# Minibinder design against the Pontibacillus small peptidoglycan-associated lipoprotein

Target sequence: MLKGWLPLVIIFVLMTGSCSPKEASTLNVYEMNPADYSVFLYSEESKIELEENYIDAILELRLSNPEKLGNISLTKSSIFSKETNHPSISHYPALVIQKNGQTLATMTGQKRKNDIFTLLQDTITYK

Starting binder: MLSKKYKRFLKKLLRKVKRFVEKKAKKASDNGSPDSNSSLSKAEQRLKRIDKYIDSDRPDNFDEVLKLIFEVLEEAFKAS

Backbone model:
Amino acid sequence: MLKGWLPLVIIFVLMTGSCSPKEASTLNVYEMNPADYSVFLYSEESKIELEENYIDAILELRLSNPEKLGNISLTKSSIFSKETNHPSISHYPALVIQKNGQTLATMTGQKRKNDIFTLLQDTITYK
Amino acid sequence: MLSKKYKRFLKKLLRKVKRFVEKKAKKASDNGSPDSNSSLSKAEQRLKRIDKYIDSDRPDNFDEVLKLIFEVLEEAFKAS
Repeated sequence: MLKGWLPLVIIFVLMTGSCSPKEASTLNVYEMNPADYSVFLYSEESKIELEENYIDAILELRLSNPEKLGNISLTKSSIFSKETNHPSISHYPALVIQKNGQTLATMTGQKRKNDIFTLLQDTITYK
Repeated sequence: MLSKKYKRFLKKLLRKVKRFVEKKAKKASDNGSPDSNSSLSKAEQRLKRIDKYIDSDRPDNFDEVLKLIFEVLEEAFKAS
């Protein structure tokens, strides 16, 4: 008795398979460039409470490093999740720190501001 | 999309930048740096306008306010 279920299963399998974290979804991307690093914050839809600690930690990073980081400009755009170049990321929000095209650190999900700040400070050096 | 949550968070960030600008403005006044003090006074005026903007009923102001807050922060760094 699969008559009612077969079309739904086929549509589901054809669209995404069983891997829901790899859905093609629209992400908001905040990009900042402290010194010669690139910091990306990817988020699914605007749920501010999940992003707050990440943005707060980035602001605190700038406040605590007045001369060494240079200017931080904030840029926002939208991309599809397939375009992140980070196929292993399955949870959002997602912070990615890069230098010269190489990923140095990642952090995903709901985190405490101080944990995010510590990662940023330890990864982004002015030396 | 609750404007109360967005407003509370943006005000939190604004207060951190405001405190920083006020500290630098006090240092510039104590050191007799008139050019730096003038630039920091402009940053303080921008912060007041941002505060009013956060309280406005305009939709879609979260990302614009966030961008403005970081811009004022960088202006304050350049003033020293």

All structures and binding effects here, however plausible, are computed and not measured.

## The hydrophobic patch and its edges

The first mutant is Phe9→Trp + Phe70→Tyr + Glu74→Tyr. In the starting binder, the initial baseline, Phe9 (helix 1) rests on target Glu52 and Ile55. On helix 3, Phe70 covers target Ile58, Leu59 and Leu74, while Glu74 pairs with target Arg62 and hydrogen-bonds to the Ile72 backbone. Against the baseline, predicted binding is far weaker. No reliable complex emerges; added bulk and the lost charge pair are both possible causes.

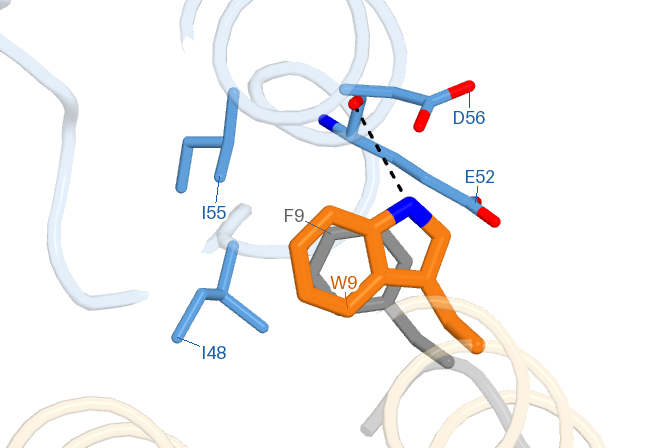
Phe9→Trp beside target Glu52, Ile55 and Asp56, with the old side chain gray, the new one orange and target residues blue. Only one of the repeated predictions is pictured each time, with dashes for its possible hydrogen bonds; a bond that most other predictions lack is treated as absent in the text.

Leu66→Trp + Phe70→Arg + Leu73→Glu alters helix 3, where Leu66 touches target Tyr30, Ile55 and Leu74, Phe70 sits alongside, and Leu73 leans on target Arg62. Once these mutations are introduced, the modelled interaction weakens sharply. The binder finds no dependable placement, plausibly because a charged arginine suits a hydrophobic patch poorly.

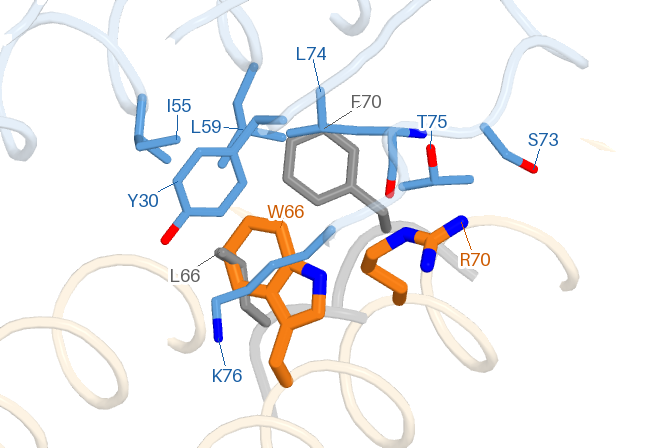
Leu66→Trp and Phe70→Arg near target Tyr30, Ile55, Leu59 and Leu74.

Phe9→Tyr + Lys16→Leu + Phe77→Tyr revisits Phe9 and replaces Lys16 (helix 1), which forms salt bridges with target Asp56 and Glu60, and Phe77 (helix 3), which lies against target Arg62 and Pro66. Its predicted affinity comes out behind the baseline. Both tyrosines add hydrogen bonds, but Leu16 touches only target Leu59. The lost salt bridges and reduced packing nearby probably outweigh the gains.

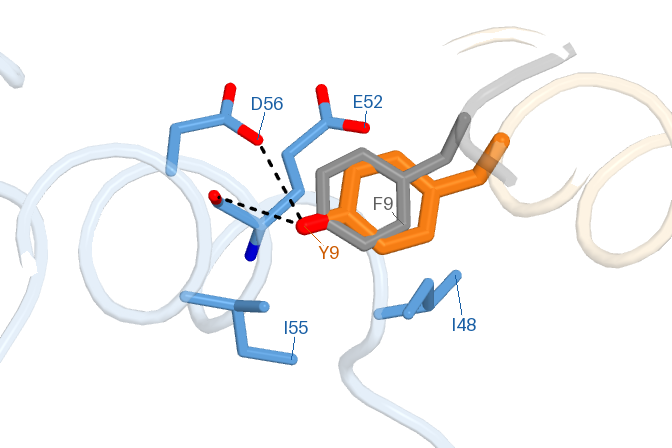
Phe9→Tyr with target Ile48, Glu52, Ile55 and Asp56.

Phe9→Met + Leu73→Phe + Glu74→Ser changes the ring over target Ile55 and two neighbors of target Arg62. When these enter the baseline, computed binding is greatly weakened. There is no trustworthy structure to inspect, though serine cannot replace glutamate's charge.

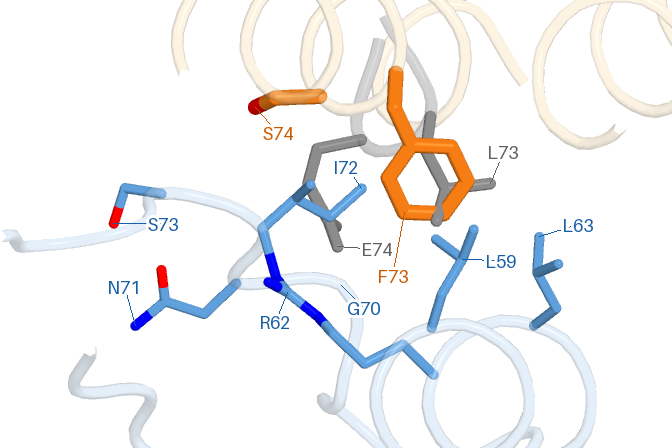
Glu74→Ser and Leu73→Phe around target Arg62, Leu63 and Ile72.

In Lys5→Arg + Ala25→Lys + Lys67→Leu, the original Lys5 (helix 1) pairs with target Glu49, Ala25 has no lasting contact, and Lys67 (helix 3) grazes target Leu74. The combination is predicted to benefit binding and becomes the baseline. Arg5 packs against target Ile48 and Glu49 and pairs with Glu52, Leu67 settles on target Leu74 and Thr75, and Lys25 stays unengaged. Arginine's reach and leucine's hydrophobicity may each help.

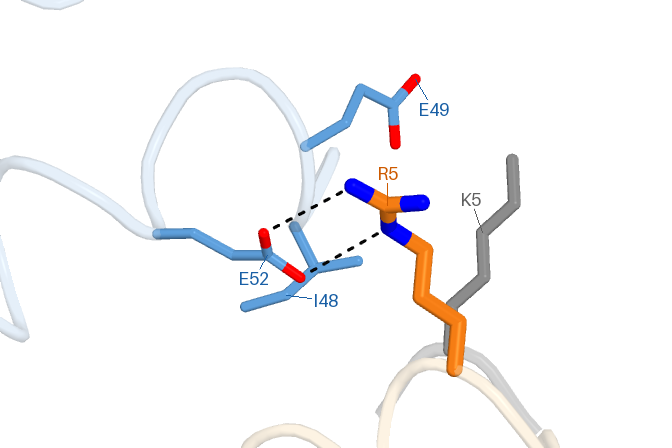
Lys5→Arg among target Ile48, Glu49 and Glu52.

## The charged rim

Lys12→Ala + Leu66→Ala + Glu74→Thr shortens Lys12 (helix 1), a partner of target Asp56, along with Leu66 on the hydrophobic patch and Glu74 at target Arg62. Compared with the baseline, expected binding is much weaker. Neither alanine holds a contact, and Thr74 hydrogen-bonds to Arg62 without a charge pair. Losing both packing and electrostatic attraction is the likely cost.

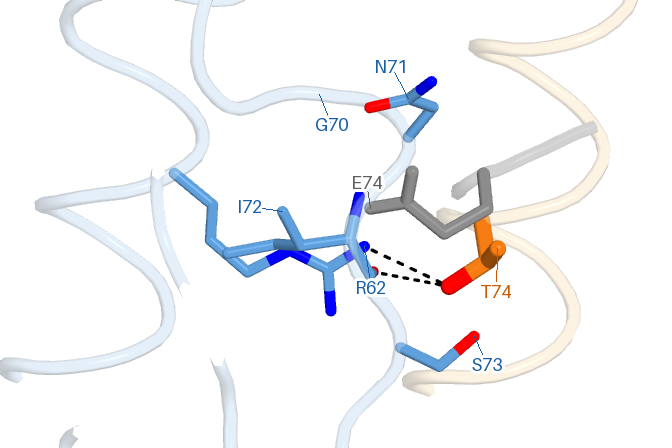
Glu74→Thr beside target Arg62, Asn71 and Ile72.

Tyr6→Ile + Glu74→Met + Phe77→Trp replaces Tyr6 (helix 1), which touches target Ile48 and the Ser46 backbone, and two residues contacting target Arg62. With these in place, the predicted interaction weakens severely. No convincing binding mode appears. Again position 74 has lost its charge, although the other mutations may contribute.

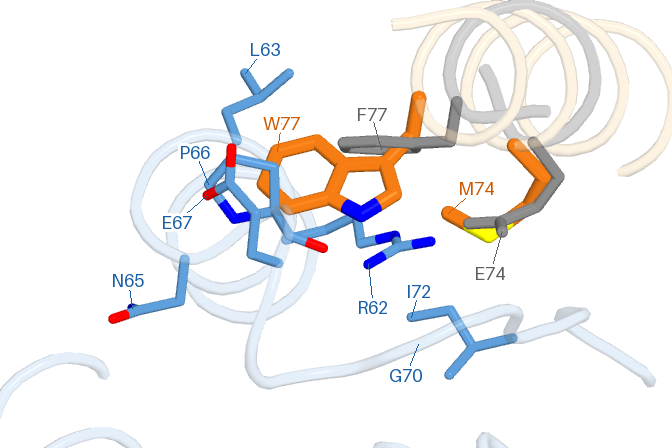
Glu74→Met and Phe77→Trp, overlaid on the baseline pose, near target Arg62, Pro66 and Ile72.

Lys16→Asp + Leu73→Ala + Glu74→His affects the salt bridges to target Asp56, Glu60 and Arg62, and Leu73's packing on target Arg62 and Leu63. The computed affinity falls far behind the baseline. The pose is uncertain, but Asp16 would face two acidic side chains, which should repel it.

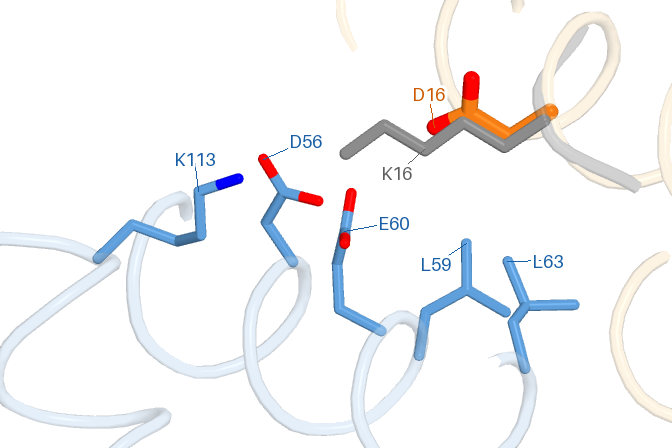
Lys16→Asp, overlaid on the baseline pose, near target Asp56, Glu60 and Lys113.

## The ends of the interface

In Lys24→Arg + Phe62→Tyr + Asp63→Ile, Lys24 (helix 1) starts without a steady partner. On helix 3, Phe62 touches target Ile48 and Ile55, and Asp63 binds target Tyr30 and Lys76. Introducing these mutations improves predicted binding, and this mutant becomes the baseline. Arg24 pairs with target Glu67, Tyr62 hydrogen-bonds to target Glu51, and Ile63 packs on target Ile48 and Lys76. Together these apparently more than repay Asp63's lost salt bridge.

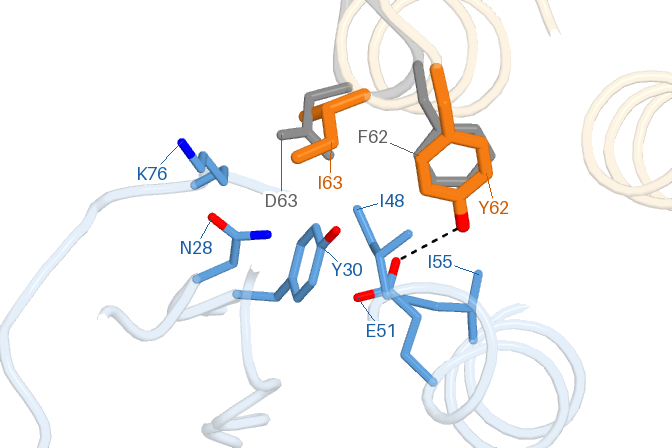
Asp63→Ile and Phe62→Tyr near target Tyr30, Ile48, Glu51 and Lys76.

Phe9→His + Arg24→Tyr + Lys78→Asp changes the ring on target Ile55, the partner of target Glu67, and a helix 3 lysine that brushes target Asn71. The set is expected to be detrimental to binding. His9 hydrogen-bonds to target Asp56, Tyr24 does so to Glu67, and Asp78 remains marginal. The unmutated Lys16 loses its salt bridges, so trading charge pairs for hydrogen bonds may explain the decline.

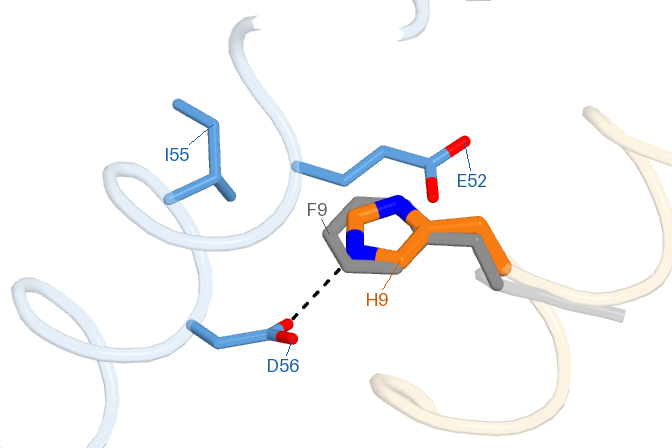
Phe9→His with target Glu52, Ile55 and Asp56.

Ile63→Glu + Phe70→Tyr + Glu74→Asp alters the contacts with target Ile48 and Lys76, the hydrophobic patch, and Arg62, respectively. Versus the baseline, modelled binding is weaker. Glu63 hydrogen-bonds to target Asn28 but leaves Ile48, and Tyr70 bonds to the target Leu59 backbone but leaves Ile55 and Ile58. Asp74 keeps the salt bridge yet loses target Ile72. Reduced nonpolar packing is a likely cause.

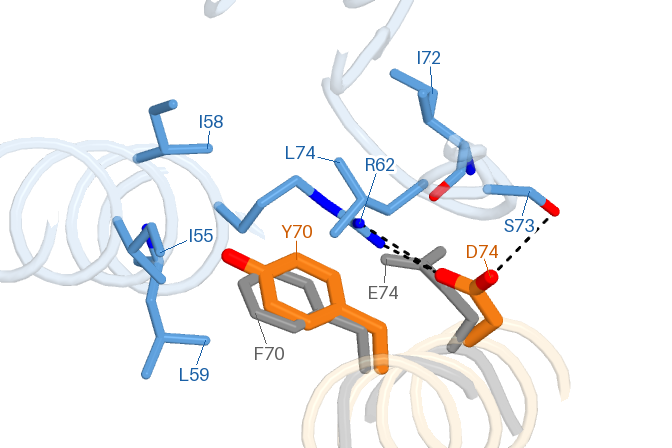
Phe70→Tyr and Glu74→Asp near target Ile55, Ile58, Leu59, Arg62 and Ile72.

Ile63→Asp + Leu67→Tyr + Phe77→Trp restores the original residue at 63 and enlarges Leu67, on target Leu74 and Lys76, and Phe77, on target Arg62 and Pro66. Once these are made, the computed interaction weakens. Asp63 regains target Tyr30 and the Lys76 salt bridge, and Trp77 keeps the same partners, but Tyr67 only skims target Leu74. Compact aliphatic side chains seem to suit 63 and 67 better.

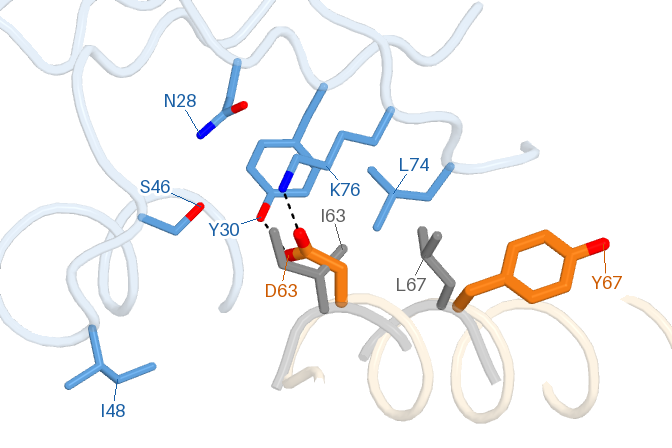
Ile63→Asp and Leu67→Tyr near target Tyr30, Ile48, Leu74 and Lys76.

## Along the acidic face

Lys12→Tyr + Arg24→Tyr + Tyr62→Leu replaces the partners of target Asp56, Glu67 and Glu51, respectively. This mutant's predicted affinity trails the baseline. The new tyrosines hydrogen-bond to Asp56 and Glu67, while Leu62 moves from target Ile48 and Glu51 to Ile55. Neutral side chains probably serve these acids less well than cations.

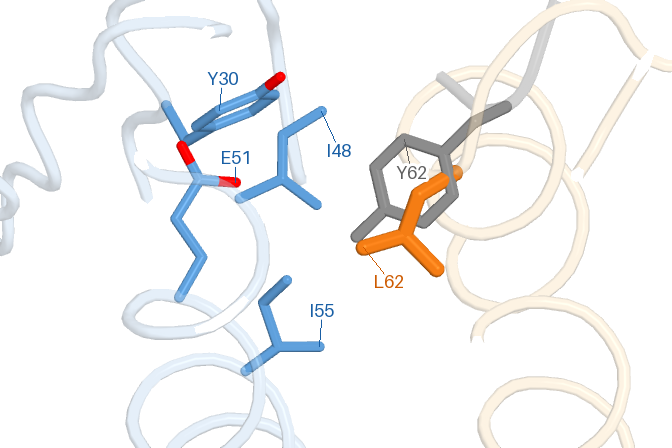
Tyr62→Leu among target Tyr30, Ile48, Glu51 and Ile55.

Arg5→Lys + Lys12→Arg + Leu13→Arg lies on helix 1, where Arg5 pairs with target Glu52, Lys12 with target Asp56, and Leu13 packs on Asp56 and Leu59. With these added to the baseline, predicted binding is drastically weakened. Arg13 takes over Asp56, while Arg12 and Lys16 lose it and Lys5 scarcely reaches target Glu49. Crowded positive charges may be competing for one acid.

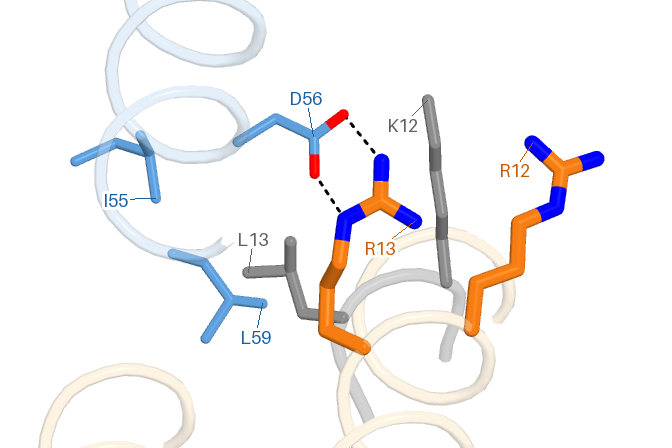
Leu13→Arg and Lys12→Arg near target Ile55, Asp56 and Leu59.

Leu13→Glu + Lys16→Leu + Leu66→Val changes two residues over target Asp56 and Leu59, and one on target Tyr30 and Ile55. The model rates it as harmful to binding relative to the baseline. Glu13 sits near the like-charged Asp56, Leu16 cannot form salt bridges, and Val66 hardly reaches the target. Repulsion and lost contacts probably combine.

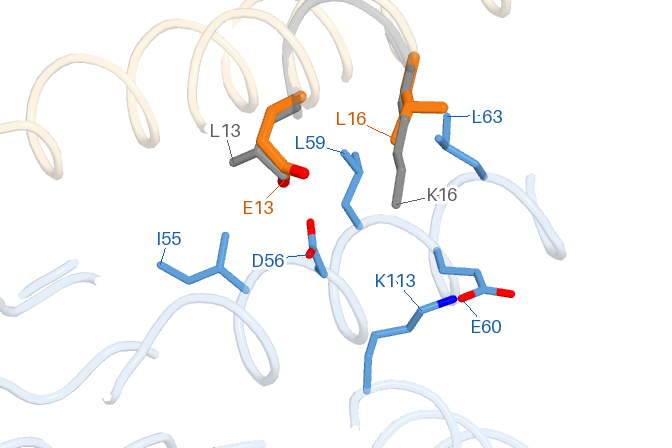
Lys16→Leu and Leu13→Glu near target Asp56, Leu59 and Glu60.

Tyr6→Leu + Phe77→Ile + Lys78→Gln replaces Tyr6 on target Ile48 and Glu49, Phe77 on target Arg62 and Pro66, and Lys78 at the fringe of target Asn71. Against the baseline, predicted binding is stronger, and the mutations are kept. Leu6 retains Ile48, Ile77 keeps both partners, and Gln78 stays peripheral. No contact is gained, so the contacts do not explain the improvement.

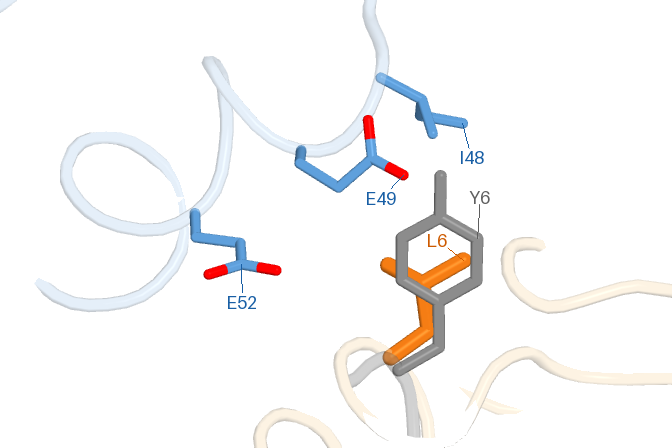
Tyr6→Leu beside target Ile48, Glu49 and Glu52.

## What the target favors

That last mutant is the best design, with a confidently modelled interface and far stronger predicted binding than the start. It carries Lys5→Arg + Tyr6→Leu + Lys24→Arg + Ala25→Lys + Phe62→Tyr + Asp63→Ile + Lys67→Leu + Phe77→Ile + Lys78→Gln.

Final binder: MLSKRLKRFLKKLLRKVKRFVEKRKKKASDNGSPDSNSSLSKAEQRLKRIDKYIDSDRPDNYIEVLLLIFEVLEEAIQAS

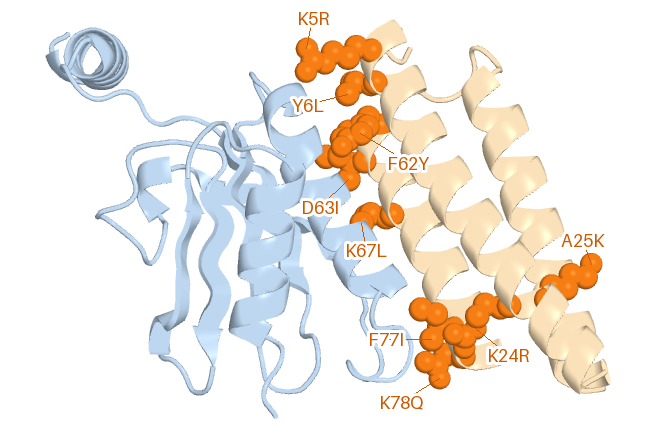
The final complex, with the target pale blue, the binder pale orange and side chains that differ from the start as orange spheres.

Every mutant combines mutations, so single-position preferences are inferred. The predictions favor a hydrophobic center, with binder Phe9, Leu13, Leu66 and Phe70 covering target Tyr30, Ile55, Ile58, Leu59 and Leu74. Around it they favor aliphatic side chains at binder positions 6, 63, 67, 73 and 77, and Tyr62 to reach target Glu51.

At the rim, they favor complementary charges: binder Arg5, Lys12, Lys16 and Arg24 facing target Glu52, Asp56, Glu60 and Glu67, and binder Glu74 facing target Arg62 and the Ile72 backbone. Every mutant replacing Glu74 is predicted to bind worse, and far worse when the charge goes.

The predictions argue against charges at binder positions 13 and 70, shrinking Leu66, acids facing target Asp56, and exchanging the favored salt bridges or central packing for extra hydrogen bonds.